# A nanobody against the phosphocarrier protein NPr from Tautonia

Target, NPr: MPSDLRDPRHPAAPPGGRRRTGPPMSQDPHLARRRVEITNAYGLHLRPAEKFVGLAGRFVAEVRVRHEGREFNGKSILDLMSLAAECGTWLEVEALGPDAEAAVAALAELVAARFGEEANPAPCPPPATDPGPAGGLRP

Starting nanobody, numbered sequentially along the chain: QVQLVESGGGLVQPGGRLRLSCAASGFPSDFFMIQWYRQSPGTERELVAAILAEYGITDYGDSVKGRFTISRDNAKTTVYLEMNSLKPEDTATYYCSATRRSYSYWGRGTQVTVSS

A model of the two together, with the target as the first chain:
């Protein structure tokens, strides 16, 4: 019953060629990251995206959302609509700024609360077959 | 043990107004999100309004936007639903729901009836 979606530790980024200076990223109060799973049935459509953007806008930090190597501005409704993450999708929420940790914590809790869309949580439906049902076939 | 208690329901004429209250008891009410739902007999529960408690961010169902307002008092102990311009189709049992750490609590509901 993994309805308790703890923030799993994100794998360390690959080593770069650049020398890093300063403290490790996990101790930098200006940078925070959290992996989250979309678990509301309809995913990141307009209403969840509006809530996400509205909440992100309460923080000074820049907010980025990453999925499959693509980066989206977490304060842009249009960016989040183009992301269109479905139920079951894992995203990385990143914030950079003086309130970064508070921003990621709040946004992670909003995602964990399923954006308030469902009175009773249910497991995500199985993903549709790619590229979708051929000729109207249904399982 | 958390208990949510709704109050303020009743009978009102079309065009009238009511204010519903939702109070939490049993432990500190540090909920992340508080919501109002409604349900008429034979229908699915419908989201009416939501507030992200500490952030003041609100959302509304399409059928009530512009007529209903959700708010929370300064003591952070009670959430209100101000209902204006009530219509017969607003007749329902109204439920308060509160979410903390992904767990949701529900009240037992308060009846609102809009009838001439």
């Amino acid at each position: 019953m993994p309805s308790d979606l703890r923030d799993p530790r994100h794998p360390a980024a690959p080593p770069g060629g650049r020398r890093r200076t300063g403290p490790p990223m996990s101790q930098d109060p200006h940078l925070a990251r959290r992996r989250v799973e979309i678990t509301n049935a309809y995913g990141l459509h307009l209403r969840p995206a509006e809530k996400f953007v509205g909440l992100a806008g309460r923080f000074v930090a820049e907010v980025r959302v990453r999925h499959e190597g693509r980066e989206f501005n977490g304060k842009s409704i249009l960016d989040l609509m183009s992301l269109a993450a479905e139920c079951g999708t894992w995203l990385e929420v990143e914030a950079l700024g003086p309130d970064a940790e508070a921003a990621v914590a709040a946004l992670a809790e909003l995602v964990a609360a399923r954006f308030g869309e469902e009175a009773n949580p249910a497991p995500c439906p199985p993903p549709a077959t790619d590229p979708g049902p051929a000729g109207g076939l249904r399982p | 043990q958390v208990q949510l208690v709704e109050s303020g329901g009743g009978l009102v004429q079309p065009g009238g107004r009511l204010r519903l209250s939702c109070a939490a008891s049993g432990f500190p009410s540090d909920f992340f999100m508080i919501q109002w739902y409604r349900q008429s007999p034979g229908t699915e529960r419908e989201l009416v309004a939501a507030i992200l408690a500490e952030y003041g961010i609100t959302d509304y169902g399409d059928s009530v936007k512009g007529r209903f307002t959700i708010s929370r008092d300064n003591a952070k102990t009670t959430v209100y639903l101000e209902m204006n311009s009530l219509k017969p189709e607003d007749t329902a049992t109204y439920y308060c729901s509160a979410t903390r750490r992904s767990y949701s609590y529900w009240g037992r509901g308060t009846q609102v009836t809009v009838s001439s």

All structures and outcomes here were computed, so they are plausible predictions that no experiment has checked.

## CDR2 and the target's L55 helix

The first variant combined Y55G and I57Y in CDR2, and predicted binding was weaker than for the starting design. The nanobody's Y55 had lain against the target's L55 and F59, with a backbone hydrogen bond to R58, while its I57 rested on the target's G54, L55 and R58. The variant had no reliable pose. Losing one ring or crowding in another could each explain that.

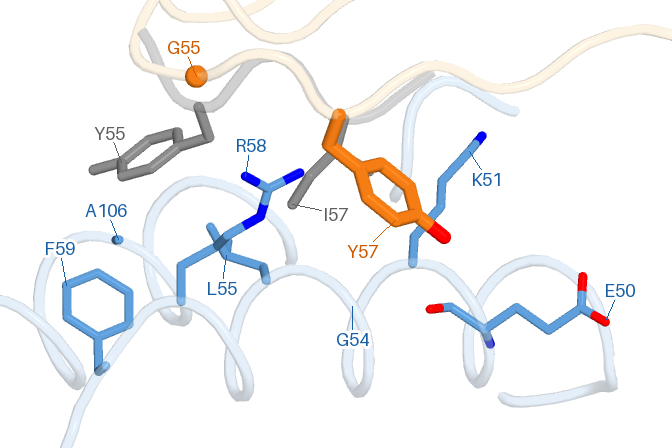
Y55G and I57Y overlaid on the earlier pose near the target's L55, R58 and F59, with old side chains gray, new ones orange and target residues blue. Dashes in these pictures mark polar contacts in a single prediction; the text goes by what most predictions agree on, which may be fewer bonds.

With I57K alone, computed binding went down sharply, and the nanobody could not be placed with confidence. The substitution traded a branched hydrocarbon for a positive charge near the target's K51 and R58, so poorer packing and repulsion probably both contributed.

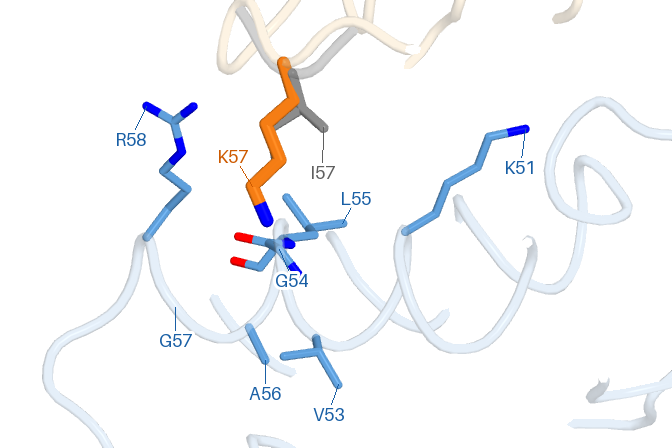
I57K on the earlier pose, beside the target's K51, G54, L55 and R58.

L52P together with Y55W was predicted to be very harmful. The nanobody's L52 had made nonpolar contact with the target's L55 and L110, but the variant found no convincing position. Proline may have distorted the loop, or tryptophan may have been too large for the tyrosine's site. The starting design remained the incumbent.

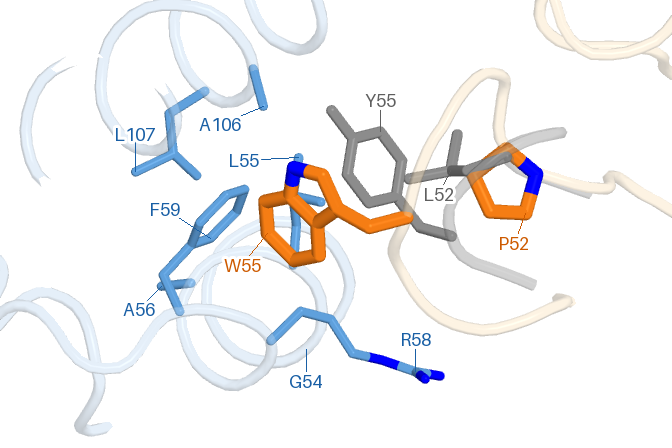
L52P and Y55W superimposed on the earlier pose, with the target's L55, R58, F59 and A106.

## The target's charged side chains and their neighbors

The next variant carried P28T in CDR1 and R101G in CDR3, and its predicted binding was stronger. Nanobody residue 28 had no steady contact in either form. R101 had only grazed the target's E109, whereas G101 formed a backbone hydrogen bond to it, perhaps because glycine let the loop settle closer. The nanobody's T99 also gained contact with the target's A113, while I57 lost the target's G54. Neither substitution was tested alone, and both entered the new incumbent.

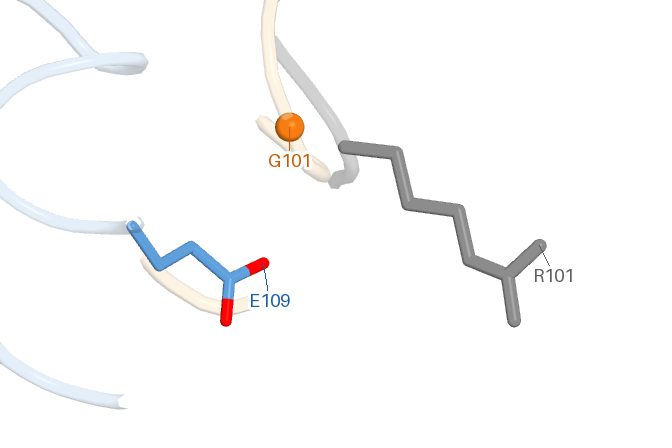
R101G beside the target's E109.

D59G in CDR2 made predicted binding much weaker. The aspartate had formed salt bridges with the target's R47 and K51 and had also lain against K51. Without it there was no dependable pose, which suggested that a negative charge facing this basic patch helped anchor the nanobody.

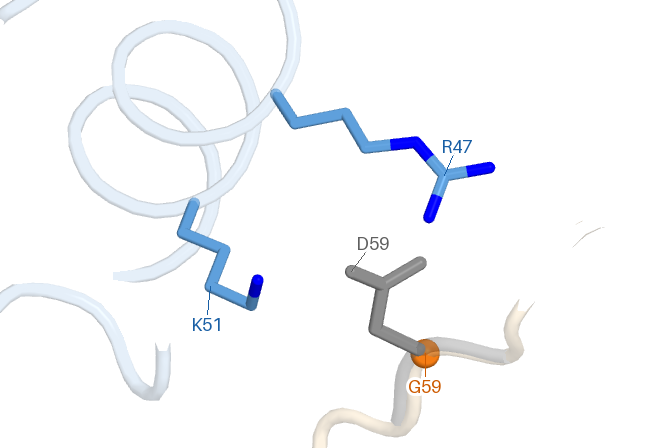
D59G placed on the earlier pose, opposite the target's R47 and K51.

When Y55G was paired with S102L in CDR3, computed binding fell steeply. In the incumbent, Y55 covered the target's L55, F59 and A106, while S102 just brushed the target's A112. No trustworthy pose emerged. Both variants containing Y55G had lost, which pointed toward the missing ring, although the leucine could have contributed.

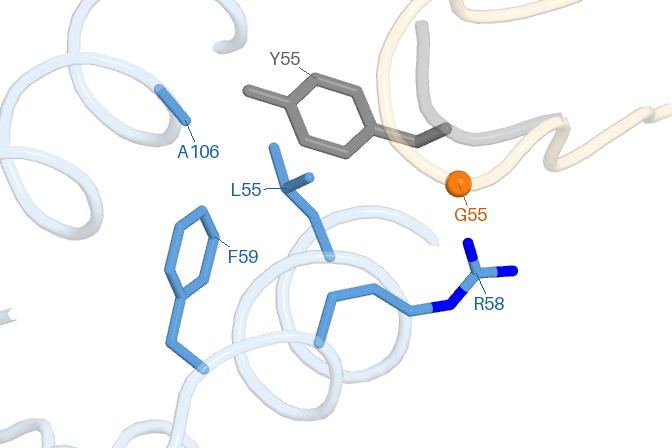
Y55G mapped onto the earlier pose, with the target's L55, R58, F59 and A106.

## Around the target's A112 to G116

T99I and Y103K, both in CDR3, were together predicted to be helpful, and this variant became the incumbent. The isoleucine sat on the target's A113, as the threonine had, and its wholly nonpolar side chain may have suited that methyl group better. Nanobody residue 103 had no consistent contact before or after, but its share of the gain could not be separated.

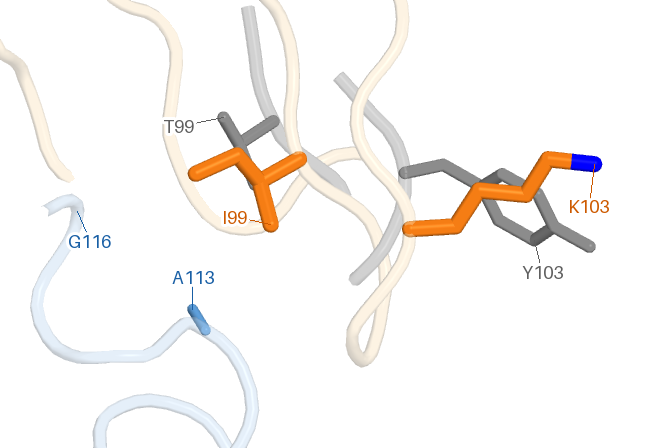
T99I and Y103K, with the target's A113 and G116.

S102K on this incumbent gave far weaker predicted binding. Here the serine made a backbone hydrogen bond to the target's R114, and the lysine variant had no reliable pose. In this arrangement of the loop, a long, positive side chain may have been hard to fit near that arginine.

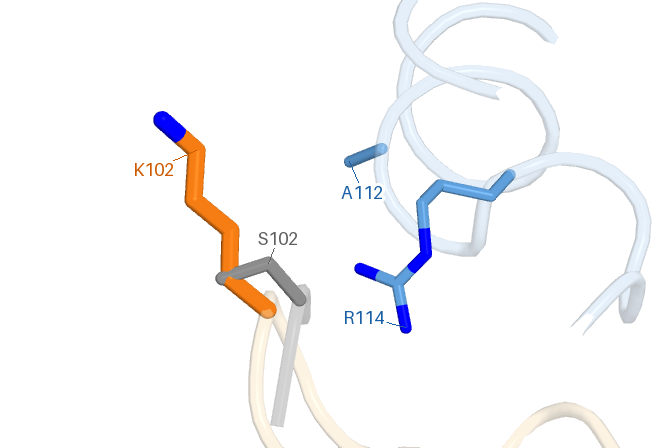
S102K overlaid on the earlier pose, near the target's A112 and R114.

Combining A53V in CDR2 with S104T in CDR3 lowered computed binding. Neither alanine nor valine at nanobody position 53 made steady contact. S104 had skimmed the target's R114, and the threonine skimmed both R114 and A119. These marginal contacts did not explain the loss, and the incumbent stayed.

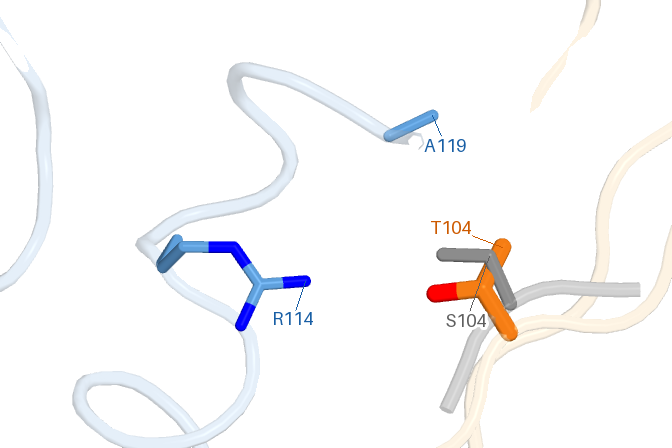
S104T near the target's R114 and A119.

S102K with S104T was predicted to be strongly harmful. The incumbent's serines both met the target's R114, S102 by its backbone hydrogen bond and S104 only lightly, and the variant could not be positioned with any certainty. S102K had already caused a large loss on the same incumbent, so the threonine evidently offered no rescue.

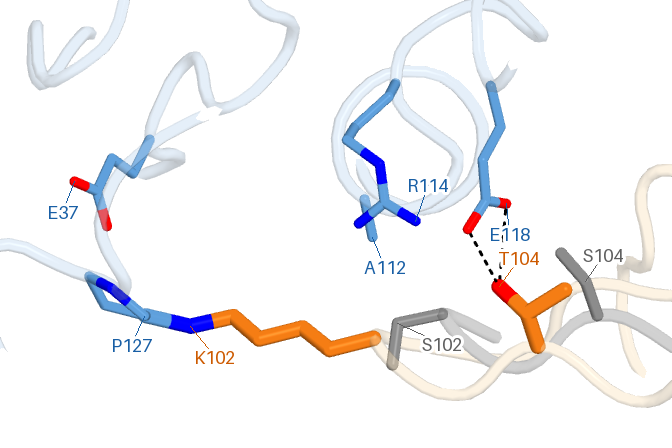
S102K and S104T, with target residues including A112, R114 and E118.

After the single CDR1 substitution M33I, predicted binding was much weaker. The methionine had lain against the target's G116, and the isoleucine left the pose unresolved. Glycine exposes the target's backbone, and a flexible, unbranched side chain probably fitted against it better than one branching close to its own main chain.

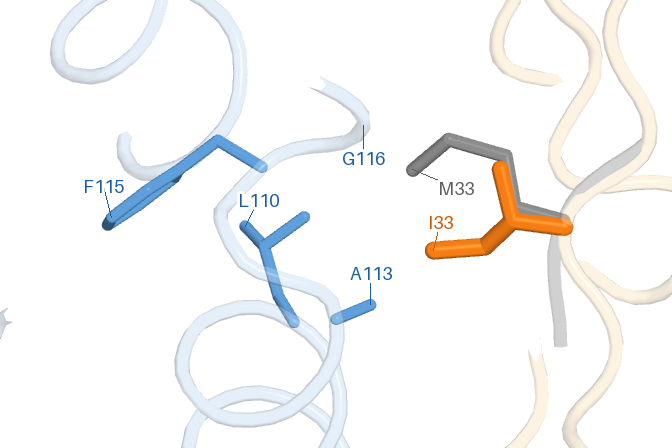
M33I on the earlier pose, facing the target's L110, A113, F115 and G116.

A53V was then paired with R100K in CDR3, and computed binding went up. Neither position held a steady contact before or after, but the pose shifted, so the effect was presumably indirect, perhaps through loop shape. A53V had also appeared in a losing pair, and neither substitution could be credited alone. Both were carried into the new incumbent.

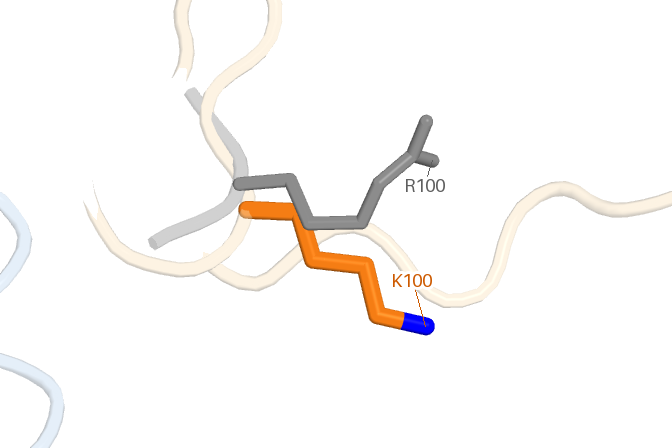
R100K, with no target residue near enough to be drawn.

## The CDR2 and CDR3 sides of the interface

L52N with Y55F weakened predicted binding greatly. In the shifted incumbent, L52 rested on the target's L55, and Y55 still covered the target's L55, F59 and A106. The variant had no credible pose. Phenylalanine kept the ring, making a polar asparagine against the target's leucine the likelier cause, though the missing tyrosine hydroxyl might also have mattered.

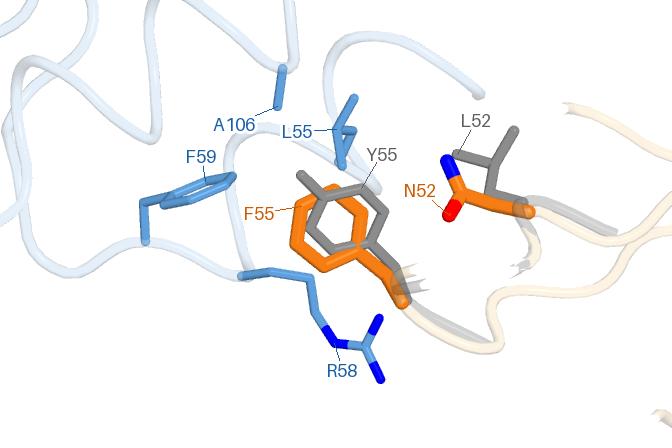
L52N and Y55F superimposed on the earlier pose, with the target's L55, R58, F59 and A106.

The pair D59R and I99L was predicted to be very harmful, and again no pose was well defined. Arginine put a positive charge where aspartate had bridged the target's R47 and K51, while leucine reshaped the side chain resting on the target's A113. Given the earlier result with D59G, the charge reversal was probably enough to explain the loss.

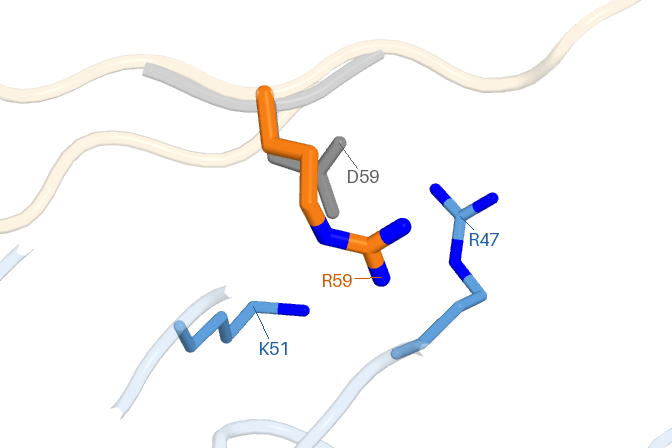
D59R placed on the earlier pose, opposite the target's R47 and K51.

With M33I and S102R, computed binding dropped a long way. The pose moved: I33 met the target's A113 instead of G116, and the nanobody's F32 lost its own contact with A113. R102 lay against the target's A112, which serine had scarcely reached. M33I had been damaging by itself before, so it was the more likely cause.

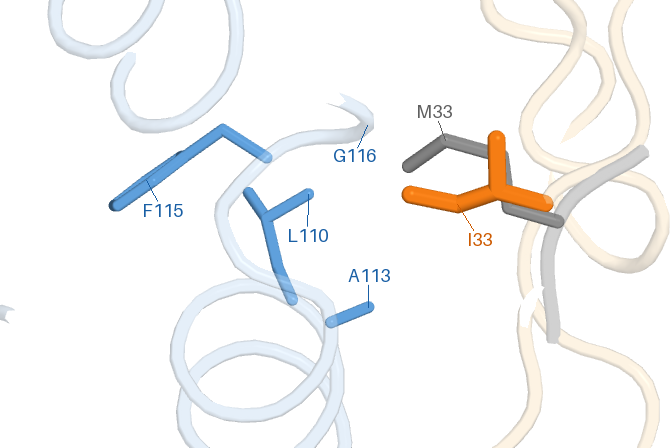
M33I with the target's L110, A113, F115 and G116.

S102K alone, now on the incumbent containing V53 and K100, was predicted to be helpful and was kept. The lysine lay against the target's A112, probably using its hydrocarbon stem to cover a surface that serine only brushed. The same substitution had lost badly when S102 was hydrogen-bonded to the target's R114. The intervening shift in pose may have given the longer side chain somewhere to go.

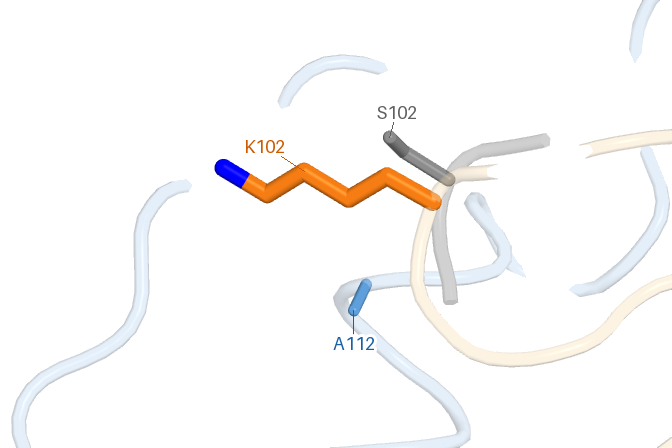
S102K beside the target's A112.

## What this target wants from a binder

That last variant was the best overall, with a confidently modelled interface and far stronger predicted binding than the start. It carried P28T, A53V, T99I, R100K, R101G, S102K and Y103K.

Final nanobody: QVQLVESGGGLVQPGGRLRLSCAASGFTSDFFMIQWYRQSPGTERELVAAILVEYGITDYGDSVKGRFTISRDNAKTTVYLEMNSLKPEDTATYYCSAIKGKKSYWGRGTQVTVSS

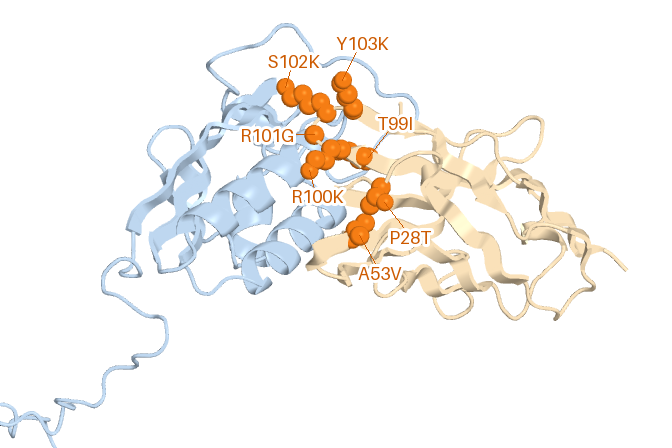
The whole final complex, target pale blue and nanobody pale orange, with side chains that differ from the start as orange spheres.

The predictions favored an acidic face opposite the target's R47 and K51. The nanobody's D59 paired with both, while its framework added a salt bridge from D62 and a backbone hydrogen bond from Y60 to R47. The nanobody's K65 remained a like charge near R47, a possible liability that went untested.

Around the target's L55, they favored keeping the nanobody's aliphatic L52 and I57 and aromatic Y55, although only position 57 was changed in isolation. On the other helix, the nanobody's F32 covered the target's E109, L110 and A113, with the nonpolar I99 also on A113. At the target's G116, the favored partner was the flexible M33, accompanied by hydrogen bonds from the nanobody's Q35 and Y37 to that glycine's backbone.

The predictions argued against removing or reversing the charge at nanobody position 59, putting lysine at 57 or branching early at 33. All the retained gains came from CDR3 and from positions without steady target contact, and they could depend on context: lysine at nanobody position 102 was favored only after the pose had shifted.